Researcher: What surface does the binder cover on this SH3b domain-containing protein from Cyanophyceae?

Target: MSDCNVRIVGRERGTRVNLRDGAGTEYSSPSYLLVGQYVNMLNNASGNRISREDSEGYTWYYVEYEPSATRGWLREDFIAPRCS

Starting minibinder: GGLPADEEPASPVMKRFYQNEDSLSIAELEAIQRELRRGRKGESPQHQDQYDNVLQEVEELKAAKKAAQ

The two are predicted to dock like this:
């Protein structure tokens, strides 16, 4: 099982991207990450990527900023696809 | 446009670090750390965590640049 470490992408390196408590903009965002930081995409016990669709049909992934063990949901647009 | 609710303007110092990592000198990295410490003081505890994370990333880059000389 390989780790899935991906880069956060966005408009400009160094901008803030909200890290949400659930899959959707209706969930609170107690923390943020920065475009250019790296996160691990977390998998469920079956080895499949943890994901949920929001009410608008966008896919969100559950991620971890490993140095501080901070976890939350990011929408797919902020994650460069790097894992098979 | 885009993903409006989730991408917000960042502090200029964080943008400067992430856009220039390869070209920043040790002295410039130290200036970035001073600015980060200053900006940290006005933030909520949750947001201070990211300032601390970035400060550590800057320290690691400084160490890598010193080791490469």
């Amino acid at each position: 099982m390989s780790d899935c470490n991906v880069r956060i992408v966005g408009r400009e390196r160094g901008t803030r991207v909200n890290l949400r408590d659930g899959a959707g903009t209706e969930y609170s965002s107690p923390s943020y990450l920065l475009v250019g930081q790296y996160v691990n995409m977390l998998n469920n016990a079956s080895g499949n990527r943890i994901s949920r669709e929001d009410s608008e049909g966008y896919t969100w992934y559950y991620v971890e900023y490993e140095p501080s063990a901070t976890r939350g949901w990011l929408r797919e647009d902020f994650i460069a696809p790097r894992c098979s | 446009g885009g993903l409006p609710a989730d991408e917000e303007p960042a502090s200029p110092v964080m943008k400067r670090f992430y856009q220039n990592e390869d070209s920043l000198s040790i002295a410039e990295l130290e200036a970035i750390q001073r600015e980060l410490r200053r900006g940290r003081k006005g933030e909520s505890p949750q947001h201070q965590d990211q300032y601390d994370n970035v400060l550590q990333e800057v320290e690691e880059l400084k160490a890598a640049k010193k080791a490469a000389q």

Modeller: It covers a patch of strands and loops. The binder's N-terminal loop runs along target R11, T15, R16, N18 and F78, helix 1 lies over R13, G14 and L34, and helix 3 meets Y32, Q37 and Y65. All structures and binding effects here are computed, not measured.

Researcher: The first round is P4L/A10G. Binder P4 has no lasting contact, and A10 rests on target T15. Does the variant retain, exceed or fall short of the starting design's binding?

Modeller: It far exceeds it in the predictions and becomes the parent sequence. L4 lies against target R11 and F78, while G10 only grazes the target. Added nonpolar contact may help, but neither edit is isolated.

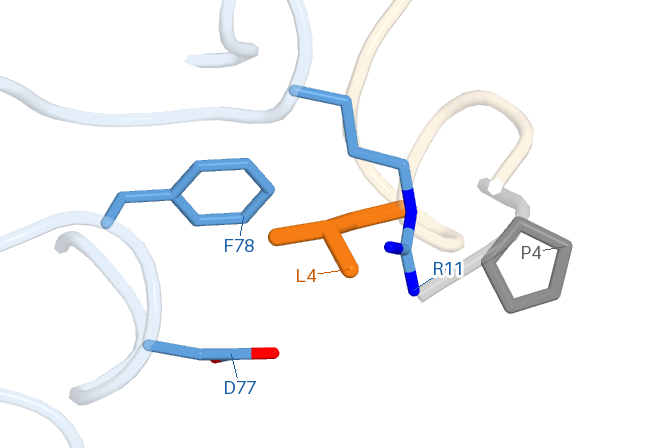
P4L near target R11, D77 and F78, with the old binder overlaid on the new pose (old side chain gray, new orange, target blue). Here and below, any dashes link polar atoms that lie close in one sampled model; some don't hold up in repeat predictions, and the text doesn't count them.

Researcher: Take L3M/E7Q/E8D/E21M. L3 grazes the target, E7 hydrogen-bonds to target R11 and T15, E8 pairs backbones with R16, and E21 salt-bridges R7. Is the target held more firmly?

Modeller: No, far less firmly, by prediction. Q7 and D8 keep those hydrogen bonds and M3 remains peripheral, but M21 loses the salt bridge. Removing acids beside an arginine-rich surface plausibly hurts.

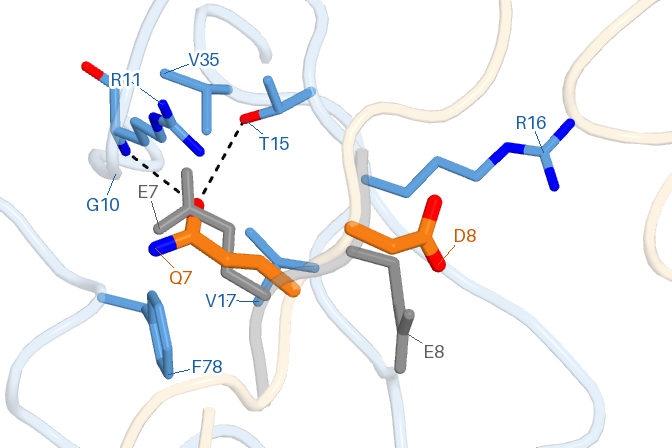
E7Q and E8D near target R11, T15 and R16.

Researcher: What does L4P/E7Q do to affinity? L4 touches target R11 and F78, and E7 bonds to R11 and T15.

Modeller: It reduces predicted affinity. Q7 keeps its bonds, but P4 loses its contacts and binder E21's salt bridge disappears. Lost packing, lost charge or both could be responsible.

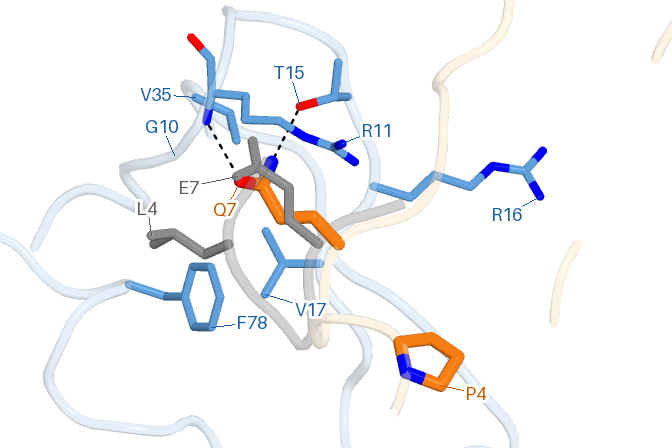
E7Q and L4P, with target R11, T15 and F78.

Researcher: Should L4Y/E7Q/Y18F/Q50D go into affinity maturation? Besides the L4 and E7 contacts, this involves Y18 and Q50, which both hydrogen-bond to target Q37.

Modeller: No, it is predicted to undermine binding. Y4 gains contacts, including target D77, but F18 and D50 lose the Q37 bonds, and binder D6 loses its backbone pairing with N18. Those losses may together outweigh the gain.

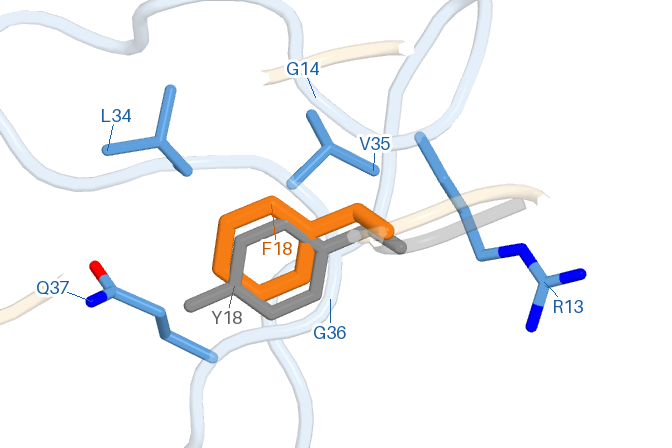
Y18F near target R13, L34 and Q37.

Researcher: How does M14Y/K66R compare with the parent sequence? M14 rests on target L34, and K66 has no persistent partner.

Modeller: Its computed binding exceeds the parent's, so both edits carry forward. Y14 touches target G14, Y32 and L34 and hydrogen-bonds to Y32. R66 stays out of contact, making the tyrosine the likelier, though unproven, contributor.

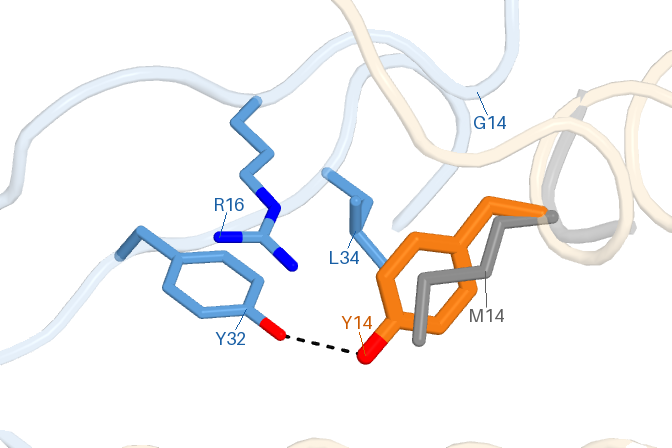
M14Y near target G14, Y32 and L34.

Researcher: Does L4P/K15P bind more firmly? L4 now lacks a stable contact, while K15 salt-bridges target E12.

Modeller: No, the prediction is much weaker, with a different pose. Neither proline keeps hold of the target. P15 removes the charge pair and may distort helix 1, since proline lacks a backbone amide hydrogen.

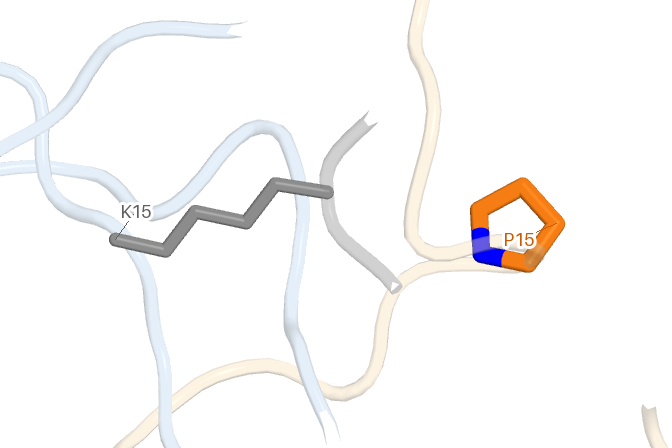
K15P, with the old binder overlaid on the new pose and no target residue close enough to draw.

Researcher: What about affinity with K15L/E57D? K15 pairs with target E12, and E57 hydrogen-bonds to Q37 and Y65.

Modeller: Predicted affinity drops sharply. D57 keeps both bonds, whereas L15 touches target E12 without complementing its charge. That suggests the salt bridge matters, although aspartate also suits helices less well.

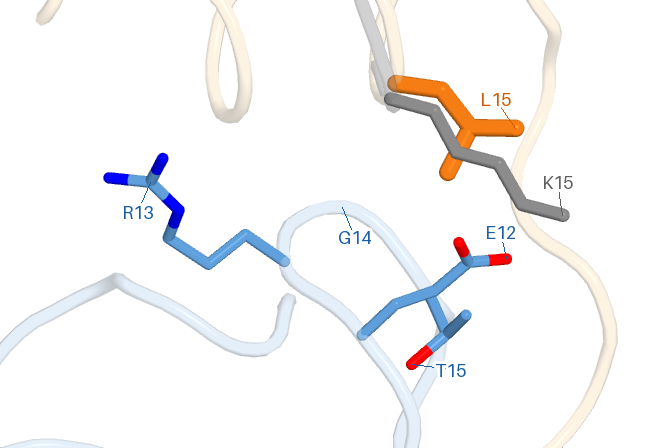
K15L near target E12 and G14.

Researcher: Is A5D/K15S/Y18R/Q50R worth taking forward? A5 brushes target N18 and T25, K15 pairs with E12, Y18 spans R13 to Q37, and Q50 bonds to Y32 and Q37.

Modeller: No, it looks far worse for predicted binding, and no reliable pose emerges. Losing the ring and salt bridge while adding arginines near a basic surface could all contribute.

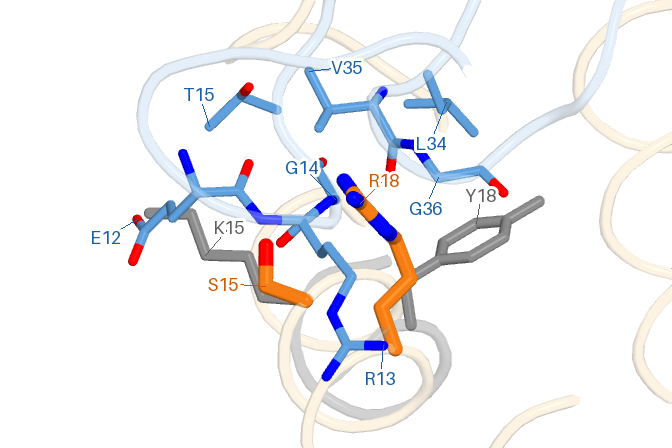
Y18R and K15S overlaid on the earlier pose, near target E12, R13 and L34.

Researcher: Does H47L/Q50M match the parent sequence? Both original residues touch target Y32, and Q50 bonds to its backbone and to Q37.

Modeller: It falls far short in the model. Both replacements still touch target Y32, and M50 makes no hydrogen bonds. Side-chain shape may matter here, but the contacts don't settle the cause.

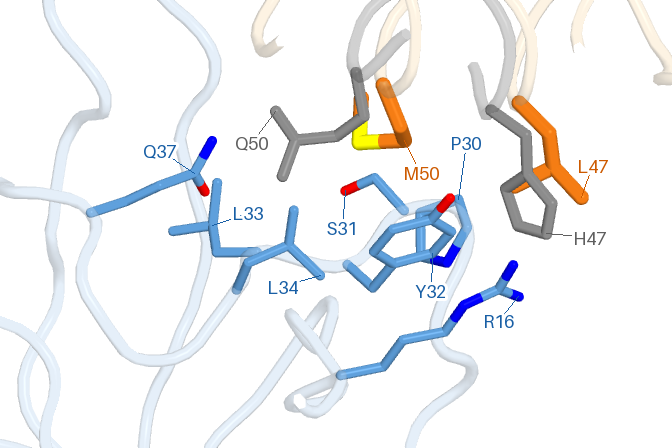
Q50M and H47L near target S31, Y32 and Q37.

Researcher: Is the hold firmer with Q50G/E57I? Q50 bonds to target Y32 and Q37, and E57 to Q37 and Y65.

Modeller: No, it is expected to be far weaker, with uncertain placement. Glycine offers no side chain and can loosen a helix, while isoleucine cannot replace E57's hydrogen bonds.

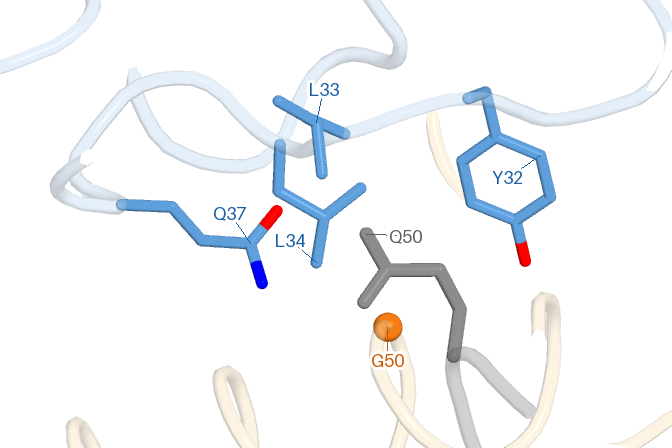
Q50G near target Y32, L33 and Q37.

Researcher: How does E8H/Y18Q affect affinity? E8 pairs backbones with target R16, while Y18 covers R13, G14 and L34 and bonds to Q37.

Modeller: It greatly reduces computed affinity, leaving the pose unresolved. Glutamine probably cannot fill the ring's space, and histidine removes a negative charge near target R16.

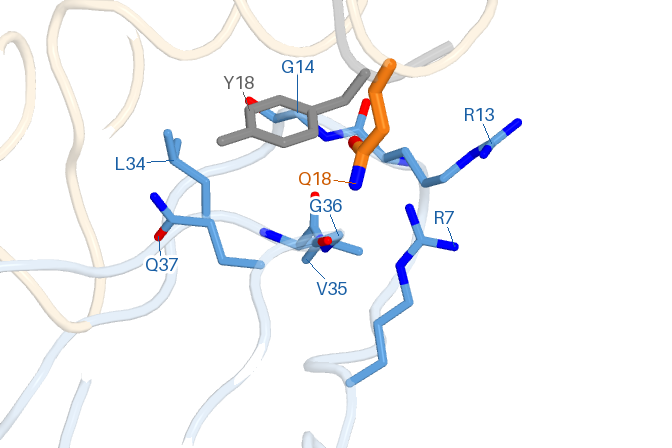
Y18Q overlaid on the earlier pose, near target R13, L34 and Q37.

Researcher: Should Y14F/N53H be kept? Y14 hydrogen-bonds to target Y32, while N53 touches Y65 and bonds to S68.

Modeller: No, it is predicted to undermine binding badly. F14 keeps target G14 and L34 but loses Y32, and H53 touches S68 without bonding. Either lost hydrogen bond could matter.

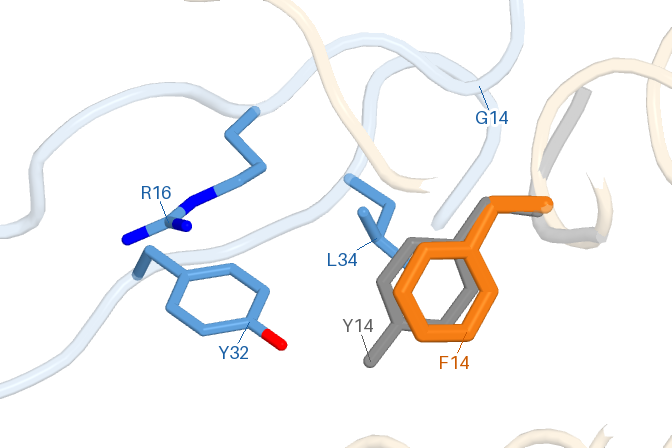
Y14F near target G14, Y32 and L34.

Researcher: Where does L3D/E7W/Y14L/N53F stand against the parent sequence? L3 has no regular partner, E7 bonds to target R11 and T15, Y14 to Y32, and N53 to S68.

Modeller: Its predicted binding falls far short, without a dependable pose. Greasy side chains replace hydrogen-bonding ones in the loop and both contacting helices, so blame may be shared.

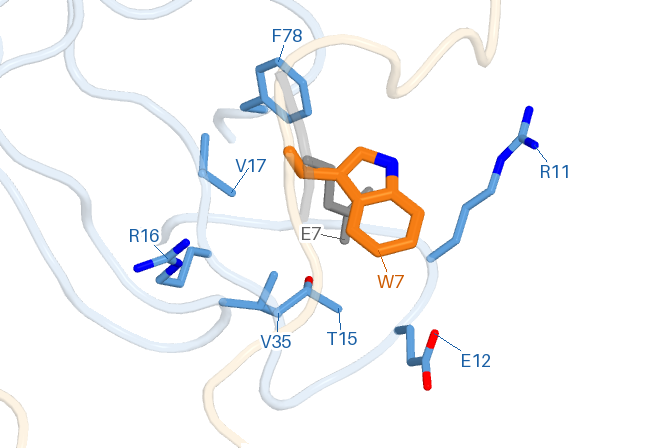
E7W near target R11, T15 and F78.

Researcher: Does E7S/K15W/Q46S/Y51V tighten the hold? E7 bonds to target R11 and T15, K15 pairs with E12, Q46 touches P30, and Y51 skims R16 and Y32.

Modeller: No, the modelled hold is much looser, and its geometry is unclear. Serine probably lacks E7's reach, and tryptophan cannot form K15's salt bridge.

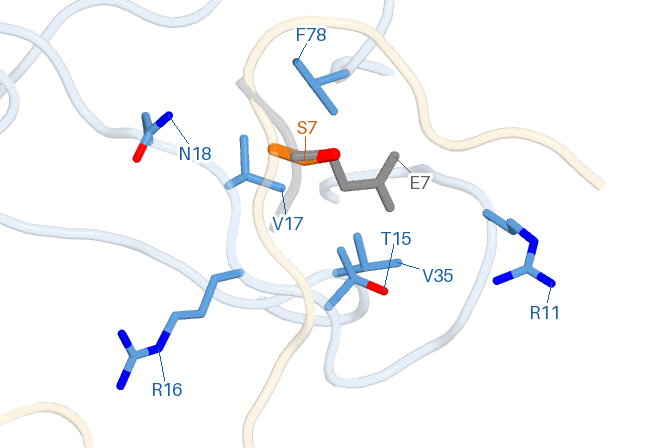
E7S near target R11, T15 and F78.

Researcher: What happens to affinity with A5Q/E7R/Y14N/E57D? A5 lightly touches target N18 and T25, E7 bonds to R11 and T15, Y14 to Y32, and E57 to Q37 and Y65.

Modeller: It falls steeply in the prediction, and the binder shifts. R7 sits near target R20, N14 loses contact, Q5 grazes R75, and D57 pairs with R13. The loop's backbone pairing disappears too. Charge repulsion and the missing ring are plausible causes.

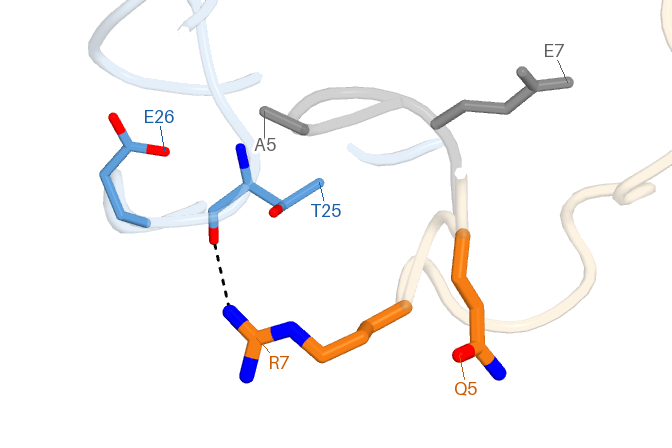
E7R and A5Q near target T25 and E26, with the old binder overlaid on the new pose.

Researcher: Does E7Q/Y14L/N53Y/V54I belong in affinity maturation? E7 bonds to target R11 and T15, Y14 to Y32, and N53 to S68, while V54 brushes L34 and Q37.

Modeller: No, predicted binding suffers heavily, and the model cannot place the binder with confidence. Leucine lacks Y14's ring and hydroxyl, and the bulkier helix 3 residues may crowd the target.

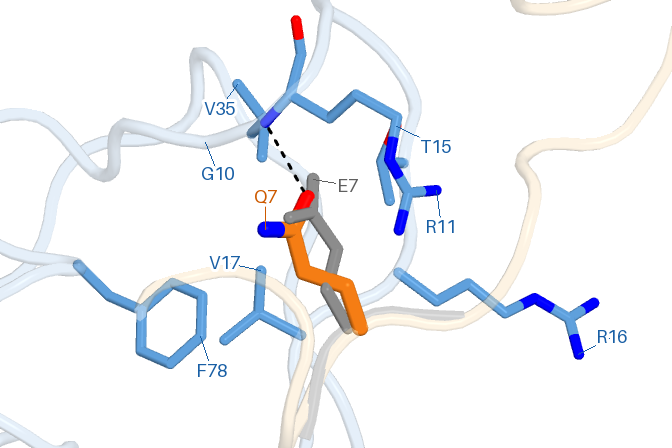
E7Q near target R11, T15 and F78.

Researcher: Does Q50W/V54S retain the parent's binding? Q50 lies against target Y32 and L33 and bonds to Q37, and V54 is at the fringe near L34.

Modeller: It falls far short computationally, with no trustworthy pose. Tryptophan may be too large here, and serine may weaken the packing of helix 3.

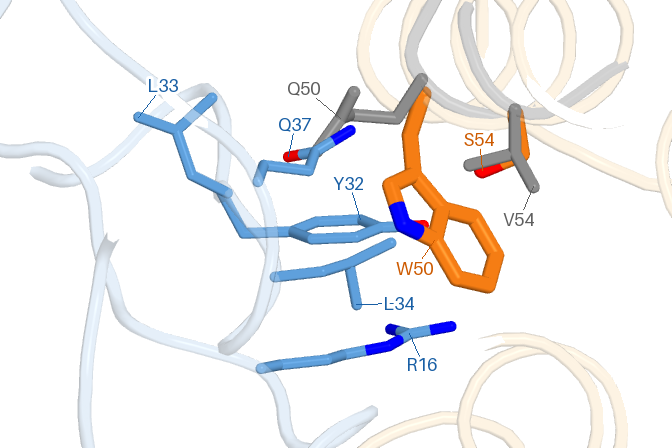
Q50W and V54S overlaid on the earlier pose, near target Y32, L34 and Q37.

Researcher: Is the target bound more firmly with Y14W/E21L? Y14 bonds to target Y32, and E21 salt-bridges R7.

Modeller: No, far less firmly in the prediction, and the arrangement is uncertain. Tryptophan may fit the tyrosine's site poorly, and leucine gives up the charge pair.

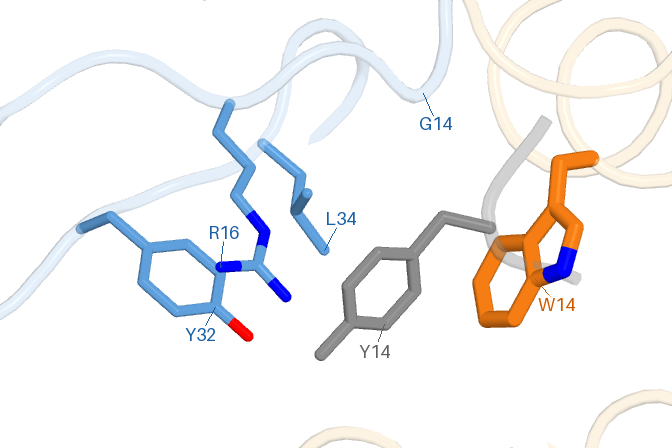
Y14W overlaid on the earlier pose, near target G14, Y32 and L34.

Researcher: What does G2P/A5P/E28D/Q50V do to affinity? G2 and E28 have no lasting contacts, A5 grazes target N18 and T25, and Q50 bonds to Y32 and Q37.

Modeller: It raises predicted affinity, and these edits carry forward. P2's backbone bonds to target R11, P5 brushes R75 and F78, and D28 stays out of contact. V50 still touches Y32, so Q50's hydrogen bonds appear dispensable in this combination. The prolines may stiffen the loop, but no edit can be credited alone.

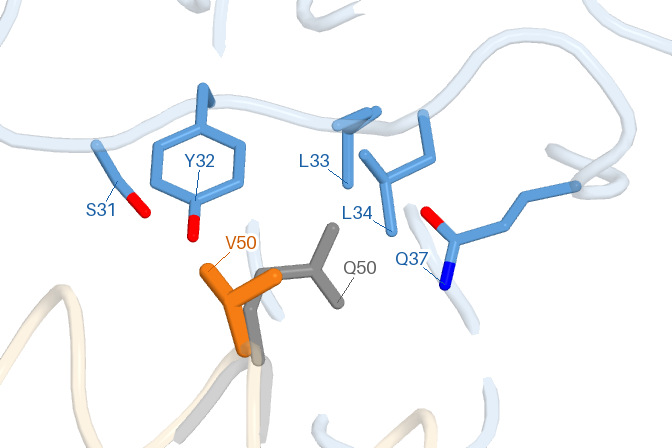
Q50V near target Y32, L33 and Q37.

Researcher: Which design is best overall?

Modeller: The one carrying G2P/P4L/A5P/A10G/M14Y/E28D/Q50V/K66R. Its predicted binding is far better than the start's, and its interface is modelled with confidence.

Final design: GPLLPDEEPGSPVYKRFYQNEDSLSIADLEAIQRELRRGRKGESPQHQDVYDNVLQEVEELKAAKRAAQ

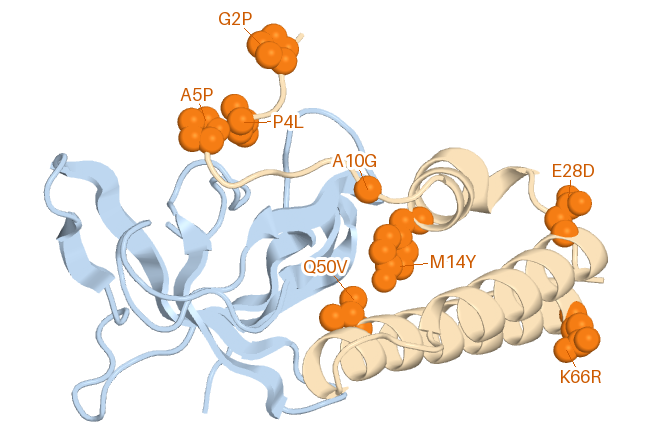
The final complex, with the target pale blue, the binder pale orange and side chains changed from the start as orange spheres.

Researcher: What does this target want from a binder?

Modeller: The predictions favor an acidic loop, with binder D6 pairing with target R20, E7 bonding to R11 and T15, and the backbones of D6 and E8 lying along N18 and R16. Leucine at binder position 4 can cover target F78, and prolines suit positions 2 and 5.

On helix 1, they favor tyrosines at 14 and 18, which cover target G14 and L34 and bond to Y32 and Q37 respectively. Binder K15 complements target E12, and E21 complements R7 and R13. On helix 3, they favor H47 and valine or glutamine at 50 against target Y32, with polar N53 and E57 reaching S68, Y65 and Q37.

They disfavor replacing those tyrosines, removing charge pairs, putting arginine at binder position 7, proline at 15, or glycine or tryptophan at 50. Since every round combines edits, each single-position preference remains an inference.